# Editing an antibody Fv against Tpau_2998

The target is protein Tpau_2998 from Tsukamurella paurometabola.

Target sequence: MQPVESSAIEAAGYDPAEQILALRFTGGATYLYYEVPPEVFDDLLAAESTGRFVNGIVKPRFRAVAL

Starting Fv, with VH and VL each numbered sequentially: VH: EVQLVESGGGLVQPGGSLRLSCAASGFSYSLFEMNWVRQAPGKGLEWVGEIFDGYPMVTTHYAESVKGRFTISRDDSKNSLYLQMNSLKTEDTAVYYCARLGPEVDSSYRYYYDESPWGQGTTVTVSS VL: DIVMTQTPLSLSVTPGQPASISCKSSQSLLDDNGVIHLNWVLQKPGQSPQRLIYEASNRVSGVPDRFSGSGSGTDFTLKISRVEAEDVGVYYCMQRLRGVTFGQGTKLEIK

Modelled complex:
């Protein structure tokens, strides 16, 4: 089995009023993450690896729902 | 109450075009992926494509069989979903449904699945 | 594309007897967040489809407890412990991990 970064991000969106981060993964699933501060979204956009940022920062810290 | 009503089906020649509509009511559509699904006569369900156009991001995806020929869009002023079908083939003959296939998210940030609202379908016949 | 393969394609069941439908996906439907993107949908005669099971094993509210889903990874099963007349129709498994793909459908009839 080859390693596959299933957390690779195809698209991202953010609602600052509701503090909702939306991530579409290259694996196909779209998730909404709640109570995400705007600085986290800024850091995501600036991250060298969005997949590592999502796995290390977003997923552990924020509640999520699969769309 | 969530309701979905499709329209715009009809008879069209191969190579022709047709635009289907889906009127949605009873929900905040900015939180949902919306889908088109079709069913050829006597056959099973086949996904056509999806749009997540609004909240908080915009994406579209299509089945390989329709990619490049079909386009999904929304008109927020009419709370309506559209399927533009171009270069139609006899294989596109089917009943076309619009559907919300994913979960809802309530105001307390809890997701849940309902019965998955589908419309009643609109029939497209592609024939010479 | 994720291919969904159902077996059997047709069932004829005496009322009160159990039924079992198998669904196999060409790739795992378990994502990195621990969600299994497998649904079961029923299309009753003359009706639009309705969801029965989400995330492989959870019943939608209002679905009778005689329906149960199980499985993980690539192999899934829908069971009906005691088939009733209103259960007739075509059952589809549906994945939503990468786009959407339906199985071929399993037609359930009463004999």

Every structure, gain, loss and neutral result described here is estimated by computation, not measured.

1. The first variant has phenylalanine in place of VH Tyr55 and lysine in place of VH Pro103. Neither old residue has assignable contacts, because the starting Fv cannot be placed reliably on the target. The result is a predicted gain, making this the current lead. Phe55 touches target Leu45 and forms a backbone hydrogen bond with target Ala12, while Lys103 bonds to the backbone of target Ala66. Either edit may help anchor the Fv.

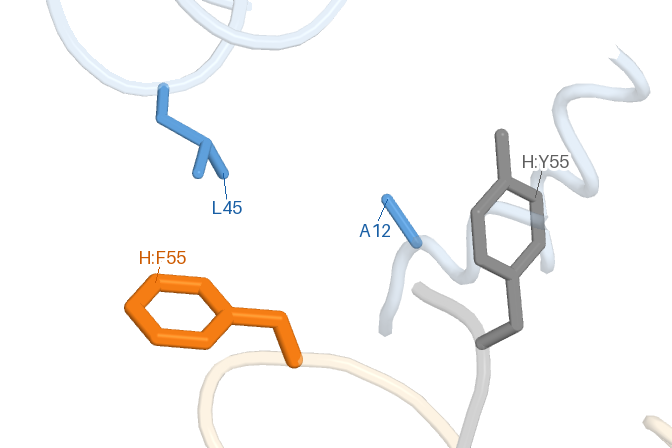
Phenylalanine (orange) in place of VH Tyr55 (gray, overlaid on the new pose), with target Ala12 and Leu45 (blue). Dashes in these pictures mark polar contacts in a single prediction; the text goes by what most predictions agree on, which may be fewer bonds.

2. Next come histidine in place of VH Ser30, which hydrogen-bonds to target Asp15, and methionine in place of VH Phe32, which rests against target Gly13, Tyr14, Ala22 and Leu32. Computed binding holds level, and the lead stays. Neither new residue keeps a steady contact, but others appear, including VH His61 against target Glu10, and may compensate.

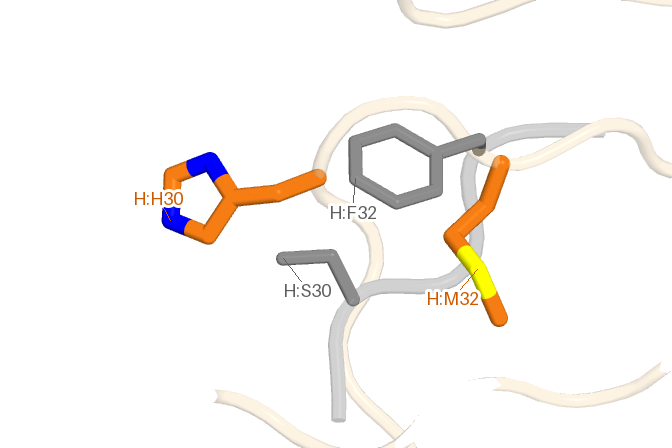
Histidine in place of VH Ser30 and methionine in place of VH Phe32, overlaid.

3. This variant has asparagine in place of VH Pro56, which touches target Met1, and lysine in place of VH Val58, which has no steady partner. Predicted affinity rises, and both edits join the current lead. Neither new residue holds the target, but the pose shifts, bringing VH Phe55 against target Gly13, Asp15 and Ile20. Removing proline may let CDR-H2 settle differently, though the edits are not tested separately.

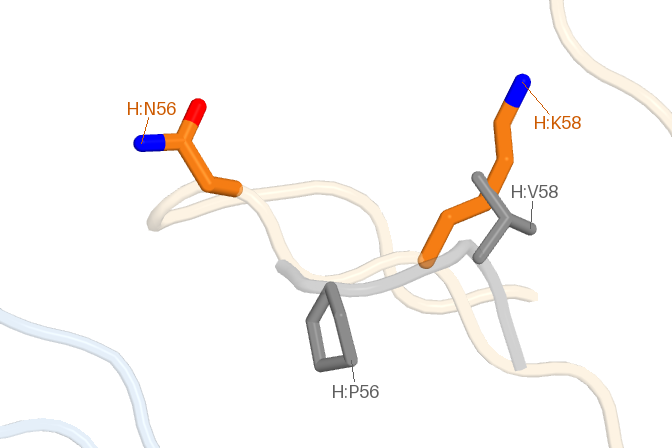
Asparagine in place of VH Pro56 and lysine in place of VH Val58, overlaid.

4. Tyrosine in place of VH Met57 accompanies methionine in place of VH Tyr109. Met57 lies across target Ala11, Ala12, Gly13, Ala22 and Arg24; Tyr109 hydrogen-bonds to target Asp15 and Tyr34 and touches Glu18 and Ile20. The predicted loss is large, and both edits are dropped. No reliable pose remains. A rigid ring may fit poorly at 57, and methionine at 109 lacks a hydroxyl for target Asp15.

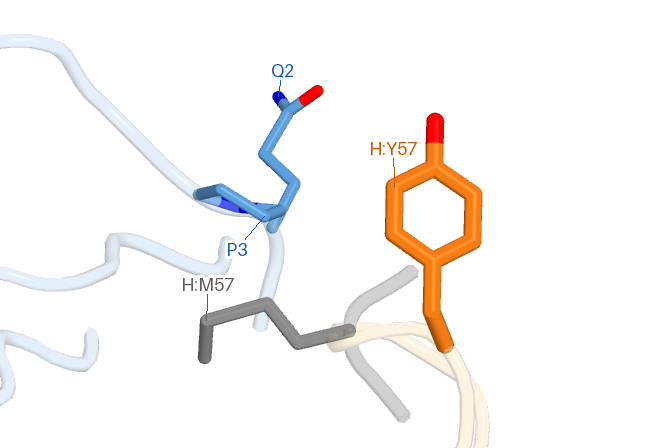
Tyrosine in place of VH Met57, overlaid, with target Gln2 and Pro3.

5. The edits are alanine in place of VH Val105, serine in place of VL Asp32 and tryptophan in place of VL Arg96. Val105 touches target Leu32, Asp32 bonds to target Ser7 and forms a salt bridge with Lys59, and Arg96 bonds to the backbone of target Leu67. The predicted effect is neutral, leaving the lead unchanged. Ala105 loses contact, but Ser32 hydrogen-bonds to target Lys59 and Trp96 meets target Ala66, plausibly an even trade.

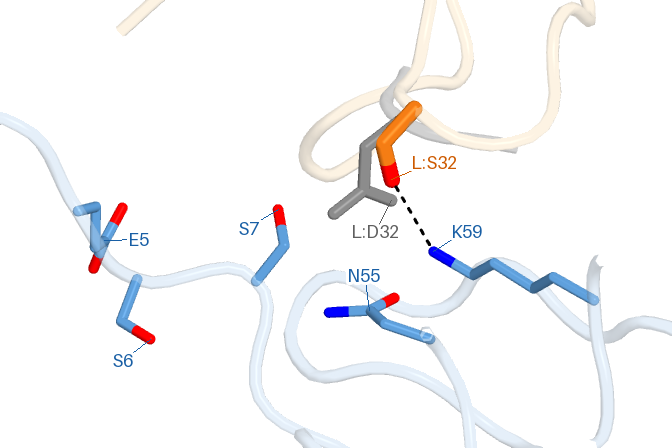
Serine in place of VL Asp32, with target Ser6, Ser7 and Lys59.

6. Threonine in place of VL Asn33 is paired with tyrosine in place of VL His37. Asn33 touches target Tyr31 and hydrogen-bonds to target Tyr33 and Lys59; His37 only grazes target Ala29 and Tyr31. Predicted affinity hardly moves, and neither edit is kept. Both new residues hydrogen-bond to target Tyr31, but VL Val35 loses its packing there, perhaps cancelling any benefit.

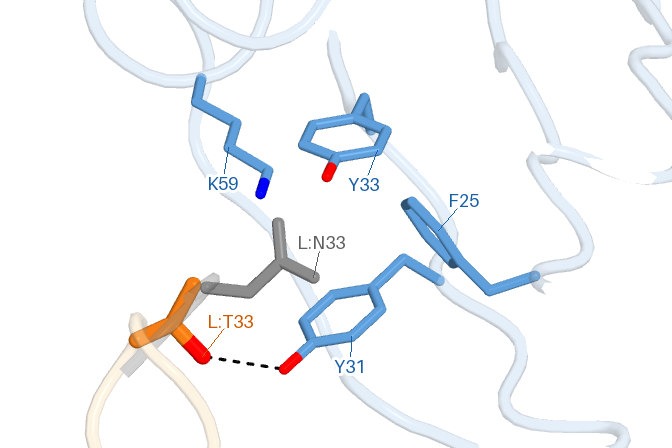
Threonine in place of VL Asn33, with target Phe25, Tyr31, Tyr33 and Lys59.

7. This variant combines valine in place of VH Tyr111, tryptophan in place of VL His37 and aspartate in place of VL Gly99. Tyr111 has no steady contact, His37 brushes target Ala29 and Tyr31, and Gly99 shares a backbone hydrogen bond with target Gly27. Computed binding goes up, and all three enter the current lead. Val111 reaches target Val65, Trp37 covers target Ala29, Tyr31 and Ala66, and Asp99 keeps the backbone bond. Added nonpolar packing is the likely reason, though no single edit can be credited.

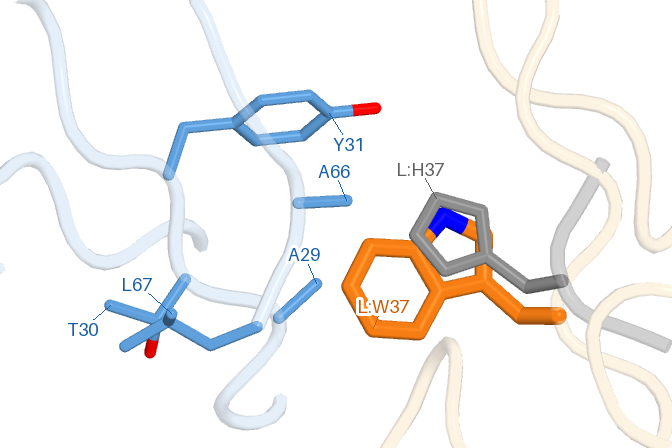
Tryptophan in place of VL His37, with target Ala29, Tyr31 and Ala66.

8. Threonine in place of VL Val35 comes with glutamate in place of VL Arg98. Val35 sits against target Tyr31 and Ala66, while Arg98 skims target Thr26 and Gly27. Predicted binding is essentially unchanged, as is the lead. Thr35, similar in shape to valine, keeps target Ala66 and hydrogen-bonds to Tyr31, possibly offsetting the lost salt bridge of VL Asp32. Glu98 remains peripheral.

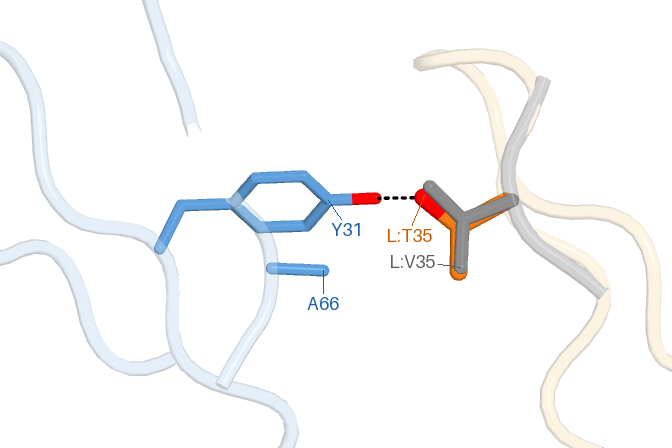
Threonine in place of VL Val35, with target Tyr31 and Ala66.

9. The edits are isoleucine in place of VH Lys103, valine in place of VL Asn33 and tryptophan in place of VL Val35. Lys103 engages target Ala66 and Leu67; both VL residues touch target Tyr31, with Asn33 also reaching target Lys59 and Val35 target Ala66. Predicted affinity falls sharply, and the lead stands. All three new residues make contacts, but the pose shifts: VH Glu50 loses its salt bridge with target Arg24, and VH Phe52 leaves target Arg24 and Thr30. Added bulk may lever CDR-H2 out of position.

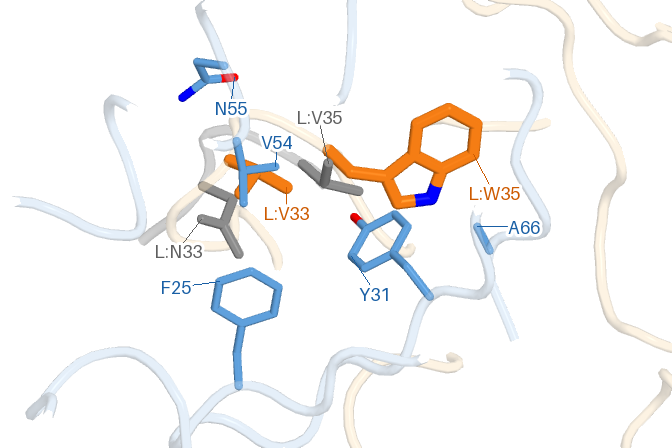
Valine in place of VL Asn33 and tryptophan in place of VL Val35, overlaid, with target Phe25, Tyr31, Val54 and Ala66.

10. Asparagine in place of VH Ser108, which has no steady contact, joins glutamate in place of VL Arg98, at the fringe of target Thr26 and Gly27. The predicted effect is negligible, and neither is retained. Asn108 stays unengaged and Glu98 only grazes target Gly27. VL Asp32 again loses its salt bridge, suggesting that this pairing contributes little.

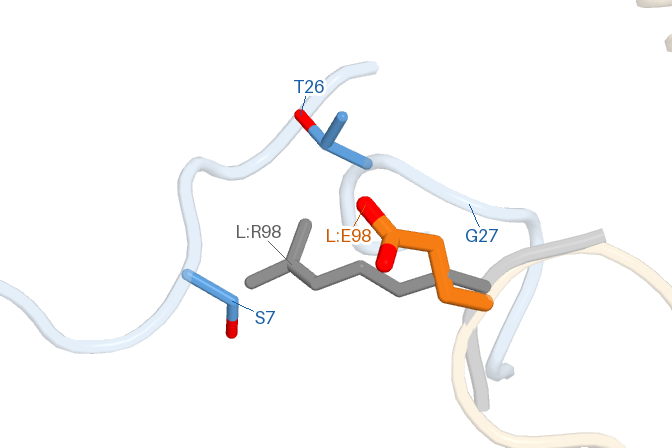
Glutamate in place of VL Arg98, with target Ser7, Thr26 and Gly27.

11. Tyrosine in place of VH Met57 returns, now with tryptophan in place of VL Asn33. Met57 covers the patch around target Ala12 and Ala22, and Asn33 touches target Tyr31 and Lys59. The pair is predicted to diminish binding greatly and is discarded. Trp33 adds target Ser7 and Phe25, but Tyr57 scarcely reaches target Ala12, and the VH Glu50 salt bridge breaks. Both Tyr57 variants fare badly, suggesting that this patch suits flexible methionine, although neither isolates the edit.

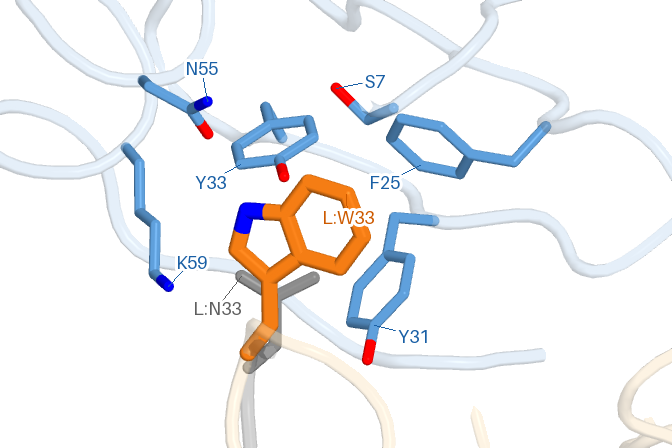
Tryptophan in place of VL Asn33, with target Ser7, Phe25, Tyr31 and Lys59.

12. This variant has tyrosine in place of VH Phe55, proline in place of VH Val111 and lysine in place of VL Arg98. Phe55 contacts target Gly13, Asp15, Ile20, Ala22 and Leu32; Val111 touches target Val65; Arg98 is marginal. Computed binding stays about level, and the lead remains. Tyr55 keeps much of the packing and adds a backbone bond with target Tyr14, Pro111 still meets target Val65, and Lys98 stays marginal. Preserved packing probably explains the tolerance.

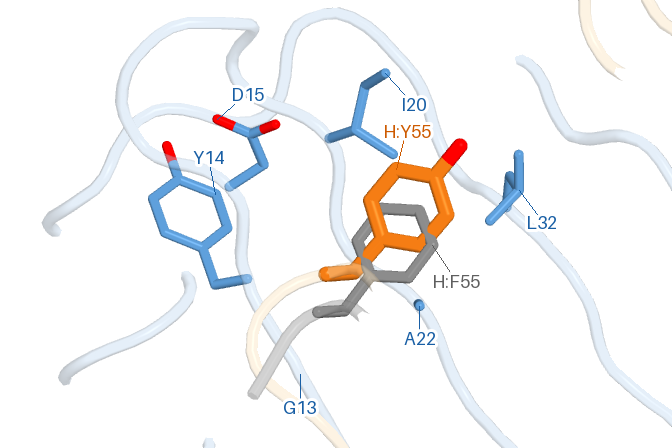
Tyrosine in place of VH Phe55, with target Tyr14, Ile20, Ala22 and Leu32.

13. Phenylalanine in place of VH Asn56, which grazes target Tyr14, accompanies leucine in place of VL Arg98, which grazes target Thr26 and Gly27. The predicted effect is negative, so the lead holds. Leu98 remains peripheral, while Phe56 occupies target Ala11, Ala12, Ala22 and Arg24, the surface VH Met57 uses in the lead. VH Phe55 loses target Ile20 and Leu32, suggesting that the extra ring displaces useful packing.

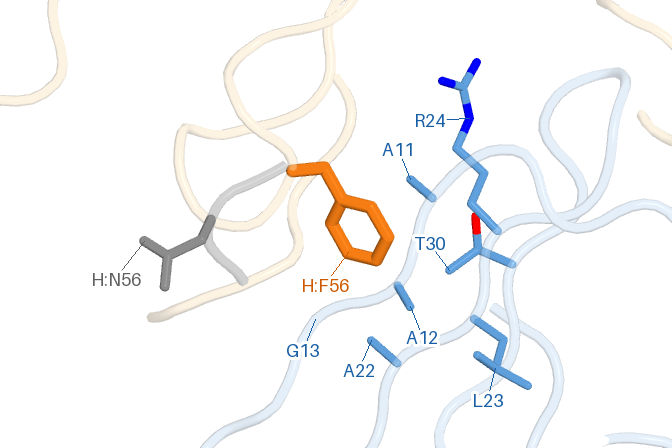
Phenylalanine in place of VH Asn56, overlaid, with target Ala11, Ala12, Ala22 and Arg24.

14. Tyrosine in place of VH Phe55 is now paired with glutamate in place of VL Arg98. Phe55 covers the patch around target Ile20 and Leu32, while Arg98 skims target Thr26 and Gly27. Computed binding goes down, and both edits are dropped. Glu98 touches target Val4 and Gly27, Tyr55 trades its nonpolar contacts for a hydrogen bond to target Asp15, and VH Met57 loses target Ala12, Gly13 and Ala22. Lost packing probably matters, but the contacts do not explain why two edits tolerated in other combinations disturb it here.

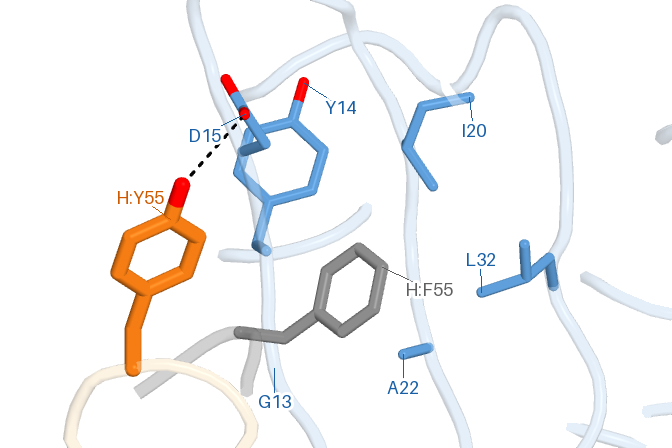
Tyrosine in place of VH Phe55, with target Asp15, Ile20, Ala22 and Leu32.

The best design is variant 7, carrying the edits of variants 1, 3 and 7. Its predicted gain over the start is large, and its interface is modelled with moderate confidence.

Final Fv: VH: EVQLVESGGGLVQPGGSLRLSCAASGFSYSLFEMNWVRQAPGKGLEWVGEIFDGFNMKTTHYAESVKGRFTISRDDSKNSLYLQMNSLKTEDTAVYYCARLGKEVDSSYRVYYDESPWGQGTTVTVSS VL: DIVMTQTPLSLSVTPGQPASISCKSSQSLLDDNGVIWLNWVLQKPGQSPQRLIYEASNRVSGVPDRFSGSGSGTDFTLKISRVEAEDVGVYYCMQRLRDVTFGQGTKLEIK

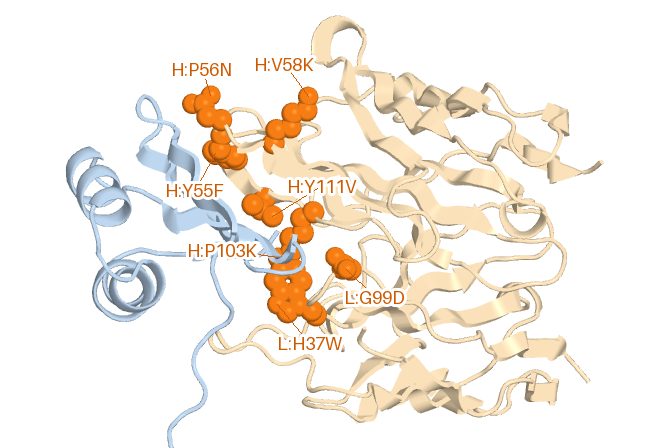
The final complex, with the target pale blue, the Fv pale orange and side chains that differ from the start as orange spheres.

The predictions favor nonpolar coverage of the target's strands by CDR-H2: phenylalanine at VH 55 over target Ile20, Ala22 and Leu32, and flexible methionine at VH 57 over target Ala11 to Gly13. Around this core, they favor keeping acidic VH Glu50 and aromatic VH Phe52 against target Arg24, with hydrogen bonds from VH Tyr109 to target Asp15 and from VH Lys103 to target Ala66. The favored design also sets a broad ring, VL Trp37, over target Ala29, Tyr31 and Ala66, and a compact nonpolar residue at VH 111 against target Val65.

VL 98 and the VL Asp32 salt bridge appear to matter less. The predictions disfavor combinations that put aromatic rings at VH 56, VH 57 or VL 35, and tolerate tyrosine at VH 55 inconsistently. New contacts are not expected to pay if they unseat CDR-H2.